# Designing a minibinder for the strand edge of a BRCT domain-containing protein

A tyrosine flanked by acidic residues marks this site on a BRCT domain-containing protein from Planctomycetota. It sits on a helix beside a β-strand whose edge is open to pairing.

Target sequence: MKRKKTYGFSVVLTARSLSAEECDALYEAGCDDGTIVTRNRVTFIAFDRKAESLEQAIRSATANVRAAGFEIVRVEMPALV

Starting 81-residue minibinder: SPNRKILPVVLPDGTIFLFIVGKEQSIETLRNRLERIRRFIEELRETMSEEEFEEALAQFQEVRREVERVIEEKEREEEQQ

Structure prediction before any mutation:
């Protein structure tokens, strides 16, 4: 039986800030396990995503973000935040 | 979406956390996200004066109270089954 773990990582967006409607779009697209953070005019989503692997967690999270209409700059691991 | 709330925590250095609360989120997801914000604030503790840190915690506690009300409502609904 495959065990799912919770993986922490951040997805950095090209957008500098998000409107309420943009936040809703992210939530609707599957990013409800993420915290939207804006710091120094950079916006990122800090995910706590339950998945079977880190790769699956990142792939599914980036897919959700793109489906909501956002471009991604990079993915960061917790030690690099 | 009219069924979601966006609850901000605004830190003295201009950092903004946006917590999105909706009906479809699990209790586990809500608790994980609260803990994520708490940890972010603790990681930033050394960047703030004691007064600034206390204000950040006060804003977080306002968000926590609202989220705890949502959790309590979900728990009551589960007990009625």
């Amino acid at each position: 039986m495959k065990r799912k773990k919770t993986y922490g990582f951040s997805v950095v967006l090209t957008a500098r800030s998000l409107s309420a409607e943009e936040c809703d779009a992210l939530y609707e697209a599957g990013c409800d396990d993420g915290t939207i953070v804006t710091r120094n005019r950079v916006t990122f989503i800090a995910f706590d995503r339950k998945a079977e692997s880190l790769e699956q967690a990142i792939r599914s999270a980036t897919a959700n973000v793109r489906a909501a209409g956002f471009e991604i700059v990079r993915v960061e691991m917790p030690a690099l935040v | 979406s009219p069924n979601r709330k966006i609850l901000p925590v605004v830190l003295p250095d201009g950092t903004i956390f946006l917590f999105i609360v909706g009906k479809e989120q699990s209790i586990e997801t809500l608790r994980n996200r609260l803990e994520r914000i708490r940890r972010f604030i603790e990681e930033l503790r050394e960047t703030m004066s004691e007064e600034e840190f206390e204000e950040a915690l006060a804003q977080f506690q306002e968000v926590r109270r609202e989220v705890e009300r949502v959790i309590e409502e979900k728990e009551r609904e589960e007990e009625q089954q």

All structures and outcomes here are model predictions, so experiments might show different effects on binding.

The binder's second strand pairs with target Ile36 and Thr38. Its first strand meets the helix bearing target Tyr27, while its first helix crosses target Asp33, Thr35 and Asp48. Mutations are always in the binder, and each variant is compared with the working design, the best so far.

## The paired strand and its neighbours

I16Y, E24S and Q25A together give weaker predicted binding. Binder Tyr16 keeps the backbone pairing with target Thr38 and adds packing there, while binder Ser24 hydrogen-bonds to target Asp32. However, alanine gives up binder Gln25's packing on target Tyr27 and its bond to the Asp32 backbone, which may outweigh those additions.

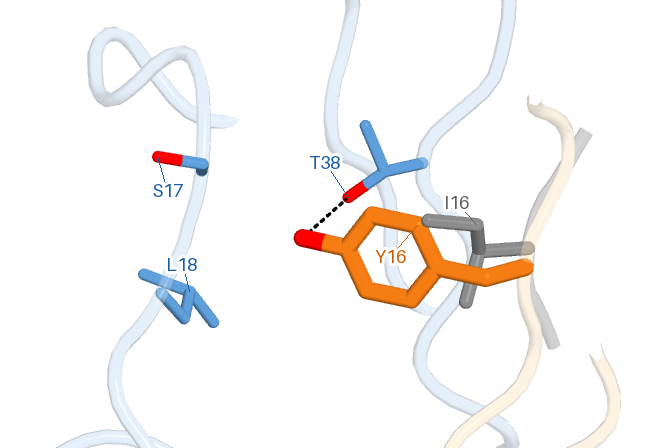
I16Y near target Ser17, Leu18 and Thr38, with the old side chain gray, the new one orange and target residues blue. Only one of the repeated predictions is pictured each time, with dashes for its possible hydrogen bonds; the text follows the consensus of the predictions, so the two can differ.

S1T with I37K brings a large predicted loss. Binder Ser1 has a backbone bond to target Asp24, and binder Ile37 rests on target Thr35. The variant has no reliable pose, but putting a charge into that packed spot is a plausible cost.

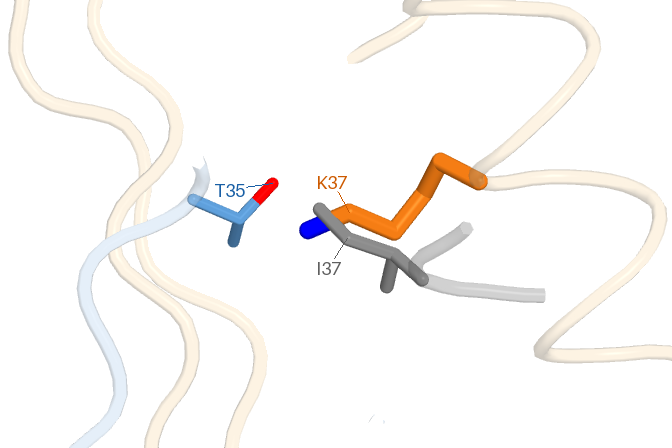
I37K beside target Thr35.

R4K, T29D and R33Q underperform in silico. Binder Arg4 engages target Tyr27 and Glu28, and binder Thr29 and Arg33 lie against target Asp33. The new placement is uncertain, though an aspartate facing this acidic loop could well be repelled.

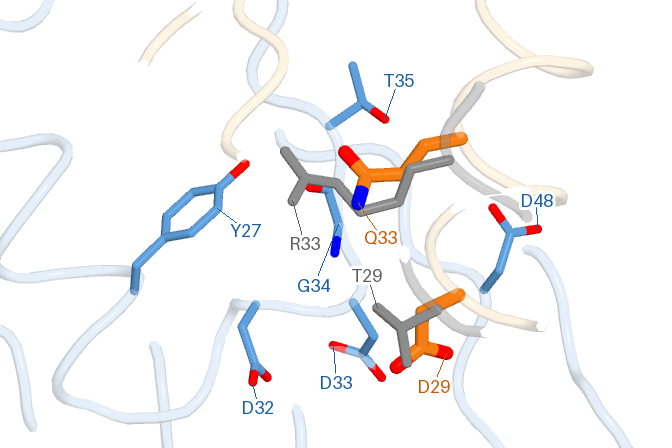
R33Q and T29D by target Asp32, Asp33 and Gly34.

G14I, L18E and E28R rank far lower. Binder Gly14 only grazes target Thr38, binder Leu18 pairs with and packs against target Ile36, and binder Glu28 forms a salt bridge with target Lys50. No dependable complex emerges. An acid beside the isoleucine and an arginine facing the lysine are both suspects.

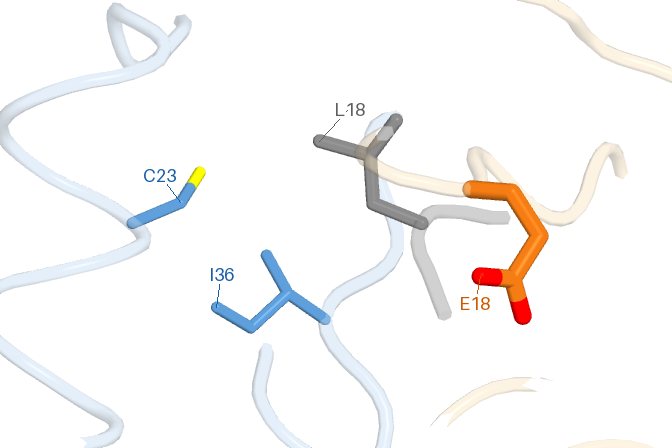
L18E near target Cys23 and Ile36.

With I16L and R36E, predicted affinity is much lower. The model cannot place this binder with confidence. Leucine could in principle keep binder Ile16's backbone pairing, whereas glutamate would turn binder Arg36's salt bridge with target Asp48 into a meeting of like charges.

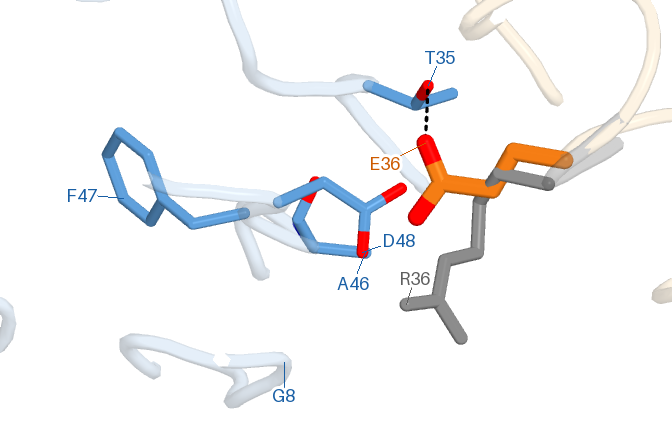
R36E near target Thr35, Phe47 and Asp48.

## The rim and the charged contacts

D13Q plus E24W is a predicted loss. Glutamine cannot reproduce binder Asp13's salt bridge with target Arg39, and tryptophan adds bulk where binder Glu24 only skims target Tyr27. Without a trustworthy pose, the cause stays open.

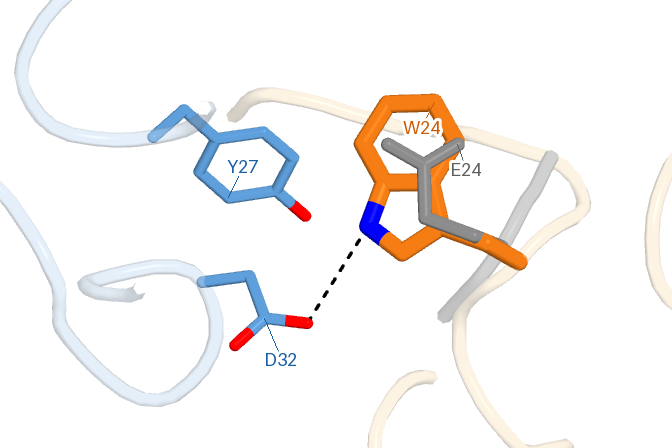
E24W beside target Tyr27 and Asp32.

I20V, R36K and F40L rank lower. Each shortens a contacting side chain: binder Ile20 on target Cys23 and Tyr27, binder Arg36 at target Asp48, and binder Phe40 on target Ala46. The docking is unresolved, but even conservative swaps may sacrifice needed reach.

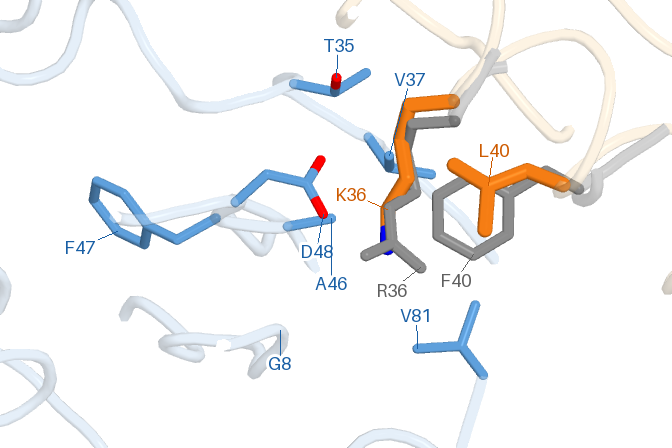
R36K and F40L near target Val37, Ala46, Asp48 and Val81.

Predicted binding is weaker with I16F and G22A. Binder Ile16 pairs with target Thr38 through its backbone, and binder Gly22 hardly reaches target Tyr27. Both gain bulk and no clear pose results, so the contacts offer no explanation.

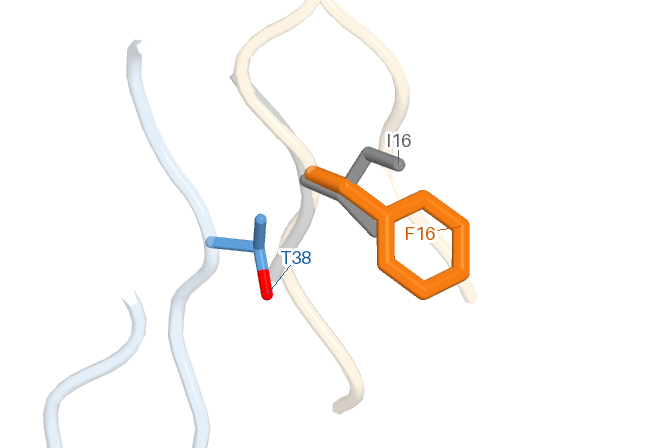
I16F beside target Thr38.

D13F, E28Y and R39P underperform in silico. The salt bridges from binder positions 13 and 28 to target Arg39 and Lys50 vanish, leaving a faint touch on target Asn40 and a hydrogen bond to target Thr6. Proline may also distort the binder's helix, whose Arg33 and Ile37 lose packing.

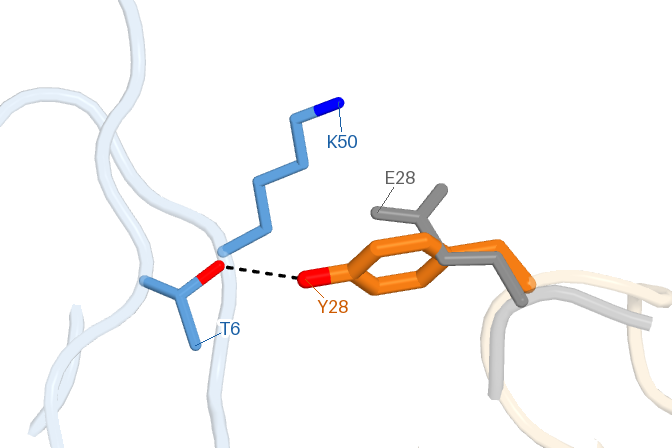
E28Y near target Thr6 and Lys50.

I20R with E24R lowers predicted affinity. Arginines might seem suited to the acidic target helix, but binder Ile20 supplies nonpolar packing on target Cys23 and Tyr27. Losing it may be the cost, although the new pose is too uncertain to tell.

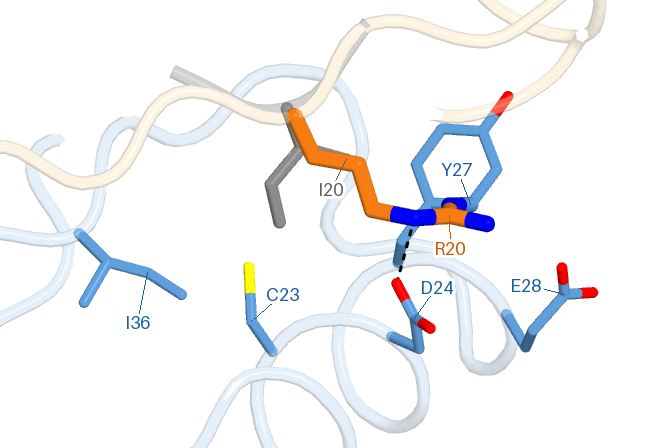
I20R near target Cys23, Asp24, Tyr27 and Glu28.

R33Q, R39M and L44I leave predicted binding about unchanged. Binder Gln33 still bonds to the backbone of target Asp32 and Gly34, suggesting that this job needs a donor more than a charge. Binder Met39 makes no lasting contact, and binder Ile44 loosens from target Arg39 as binder Phe40 moves onto it.

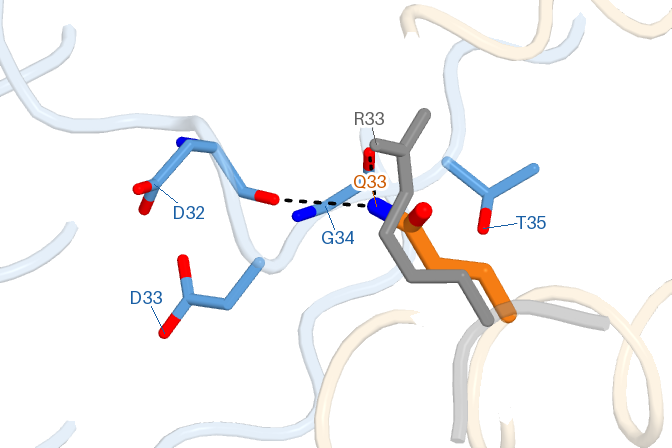
R33Q by target Asp32, Asp33 and Gly34.

R4Q, E28A and R36K amount to a predicted loss. They remove or alter the binder's salt bridges to target Glu28, Lys50 and Asp48, respectively. No convincing pose remains, and the blame cannot be divided. The starting sequence is still the working design.

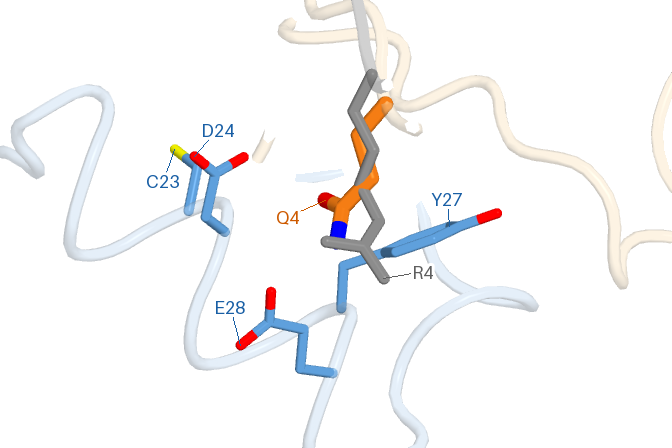
R4Q near target Asp24, Tyr27 and Glu28.

## The two faces of the paired strand

I16V with L18K gives much stronger predicted binding. Both positions keep their backbone pairing with target Thr38 and Ile36. Binder Lys18 trades packing on Ile36 for a hydrogen bond to the backbone of target Leu18, while binder Ser1 releases target Asp24. The lysine may add an anchor, and valine suits strands, but neither is tested alone. Both carry forward into the working design.

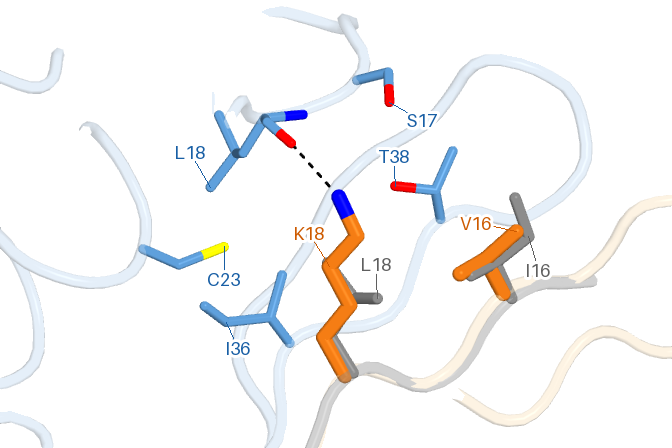
L18K and I16V near target Leu18, Ile36 and Thr38.

T15I, K18E and E28N rank far lower. The pose is unreliable, but these side chains cannot keep binder Thr15's hydrogen bond to target Arg39, binder Lys18's bond to the target Leu18 backbone, or binder Glu28's salt bridge with target Lys50. Glutamate at 18 again accompanies a large loss, again alongside other mutations.

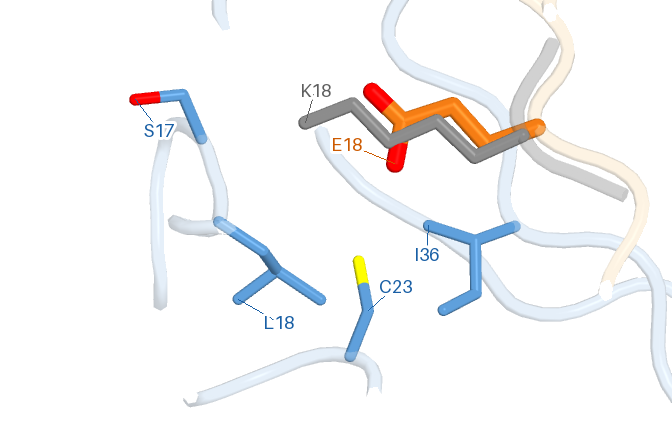
K18E near target Leu18, Cys23 and Ile36.

F17Y, L44Y and E46R deliver a predicted gain. Binder Tyr17 packs on target Thr35 as well as Val37, and binder Tyr44 reaches target Val81, where the leucine only brushed target Arg39. Binder Arg46 makes no steady contact. Broader packing, now including binder Phe19 on target Thr35, may compensate as binder Asp13 and Thr15 lose their bonds to target Arg39. All three mutations are kept.

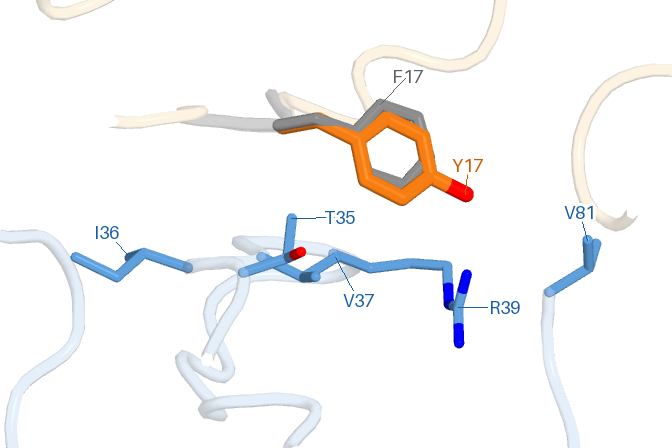
F17Y near target Thr35, Val37, Arg39 and Val81.

## The target's helix, C-terminus and acidic loop

R4H, E43H and Q61E outperform the working design in silico. Binder Arg4, by now salt-bridged to target Asp24 and Glu28, gives way to a histidine that hydrogen-bonds to Asp24 and packs on Tyr27. Binder His43 finds target Val81, previously out of contact with that position, while binder Glu61 stays off the interface. Binder Thr15 and Tyr17 also bond to target Arg39. The added ring packing may explain the gain, and all three mutations carry forward.

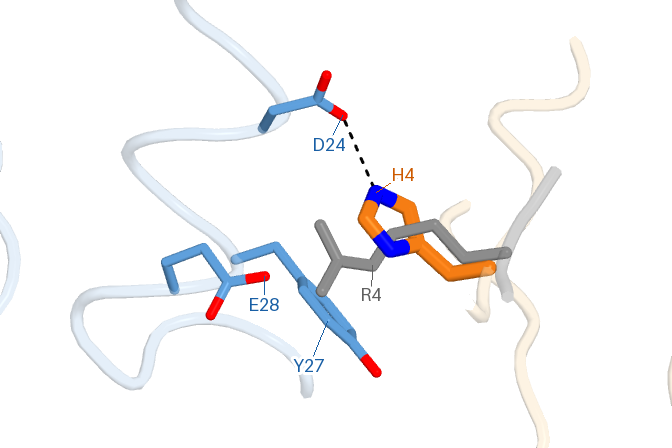
R4H beside target Asp24, Tyr27 and Glu28.

E24H, T29R and R33D make predicted binding much weaker. Binder His24 removes a like-charge approach to target Glu28, and binder Arg29 still packs on target Asp33. But binder Asp33 loses the bonds to the backbone of target Asp32 and Gly34. Unlike arginine or glutamine, aspartate cannot donate to carbonyls, which probably contributes.

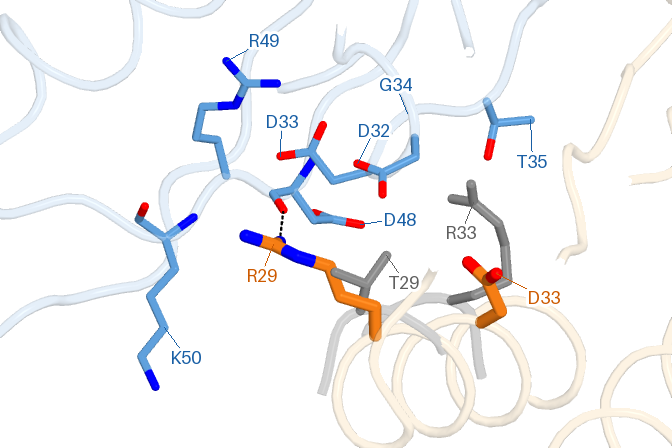
T29R and R33D by target Asp32, Asp33 and Gly34.

## The whole interface

The best design carries R4H, I16V, F17Y, L18K, E43H, L44Y, E46R and Q61E. It ranks far higher than the start and has a confidently predicted interface.

Final sequence: SPNHKILPVVLPDGTVYKFIVGKEQSIETLRNRLERIRRFIEHYRRTMSEEEFEEALAQFEEVRREVERVIEEKEREEEQQ

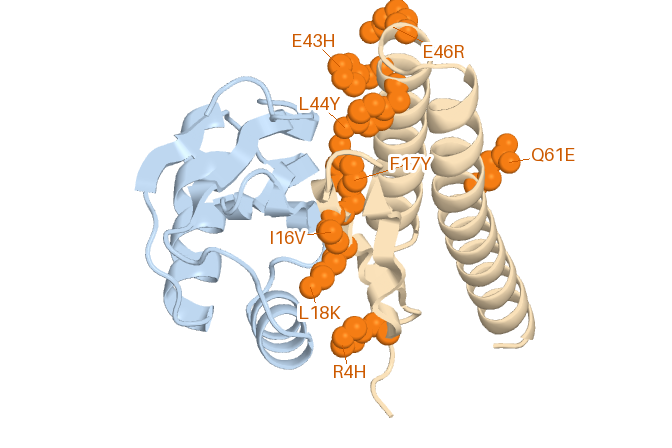
The final complex, with the target pale blue, the binder pale orange and the side chains that differ from the start as orange spheres.

The predictions favor the following pattern, though individual preferences are inferred from grouped mutations. Binder positions 16 and 18 should pair with target Thr38 and Ile36, with a compact valine at 16 and a lysine at 18 reaching the target Leu18 backbone. Binder Tyr17 and Phe19 cover target Thr35, and binder Thr15 and Tyr17 bond to target Arg39.

On either side, the models favor packing: binder His4, Ile20 and Gln25 against target Tyr27, and binder Phe40, His43 and Tyr44 around target Val81. The binder's helix should offer an acid at 28 for target Lys50, a hydrogen-bond donor at 33 for the acidic loop's backbone, and arginine at 36 for target Asp48.

The predictions argue against acids at binder positions 18, 29, 33 and 36, positive charges replacing binder Ile20 or Ile37, and aromatic bulk at binder position 16.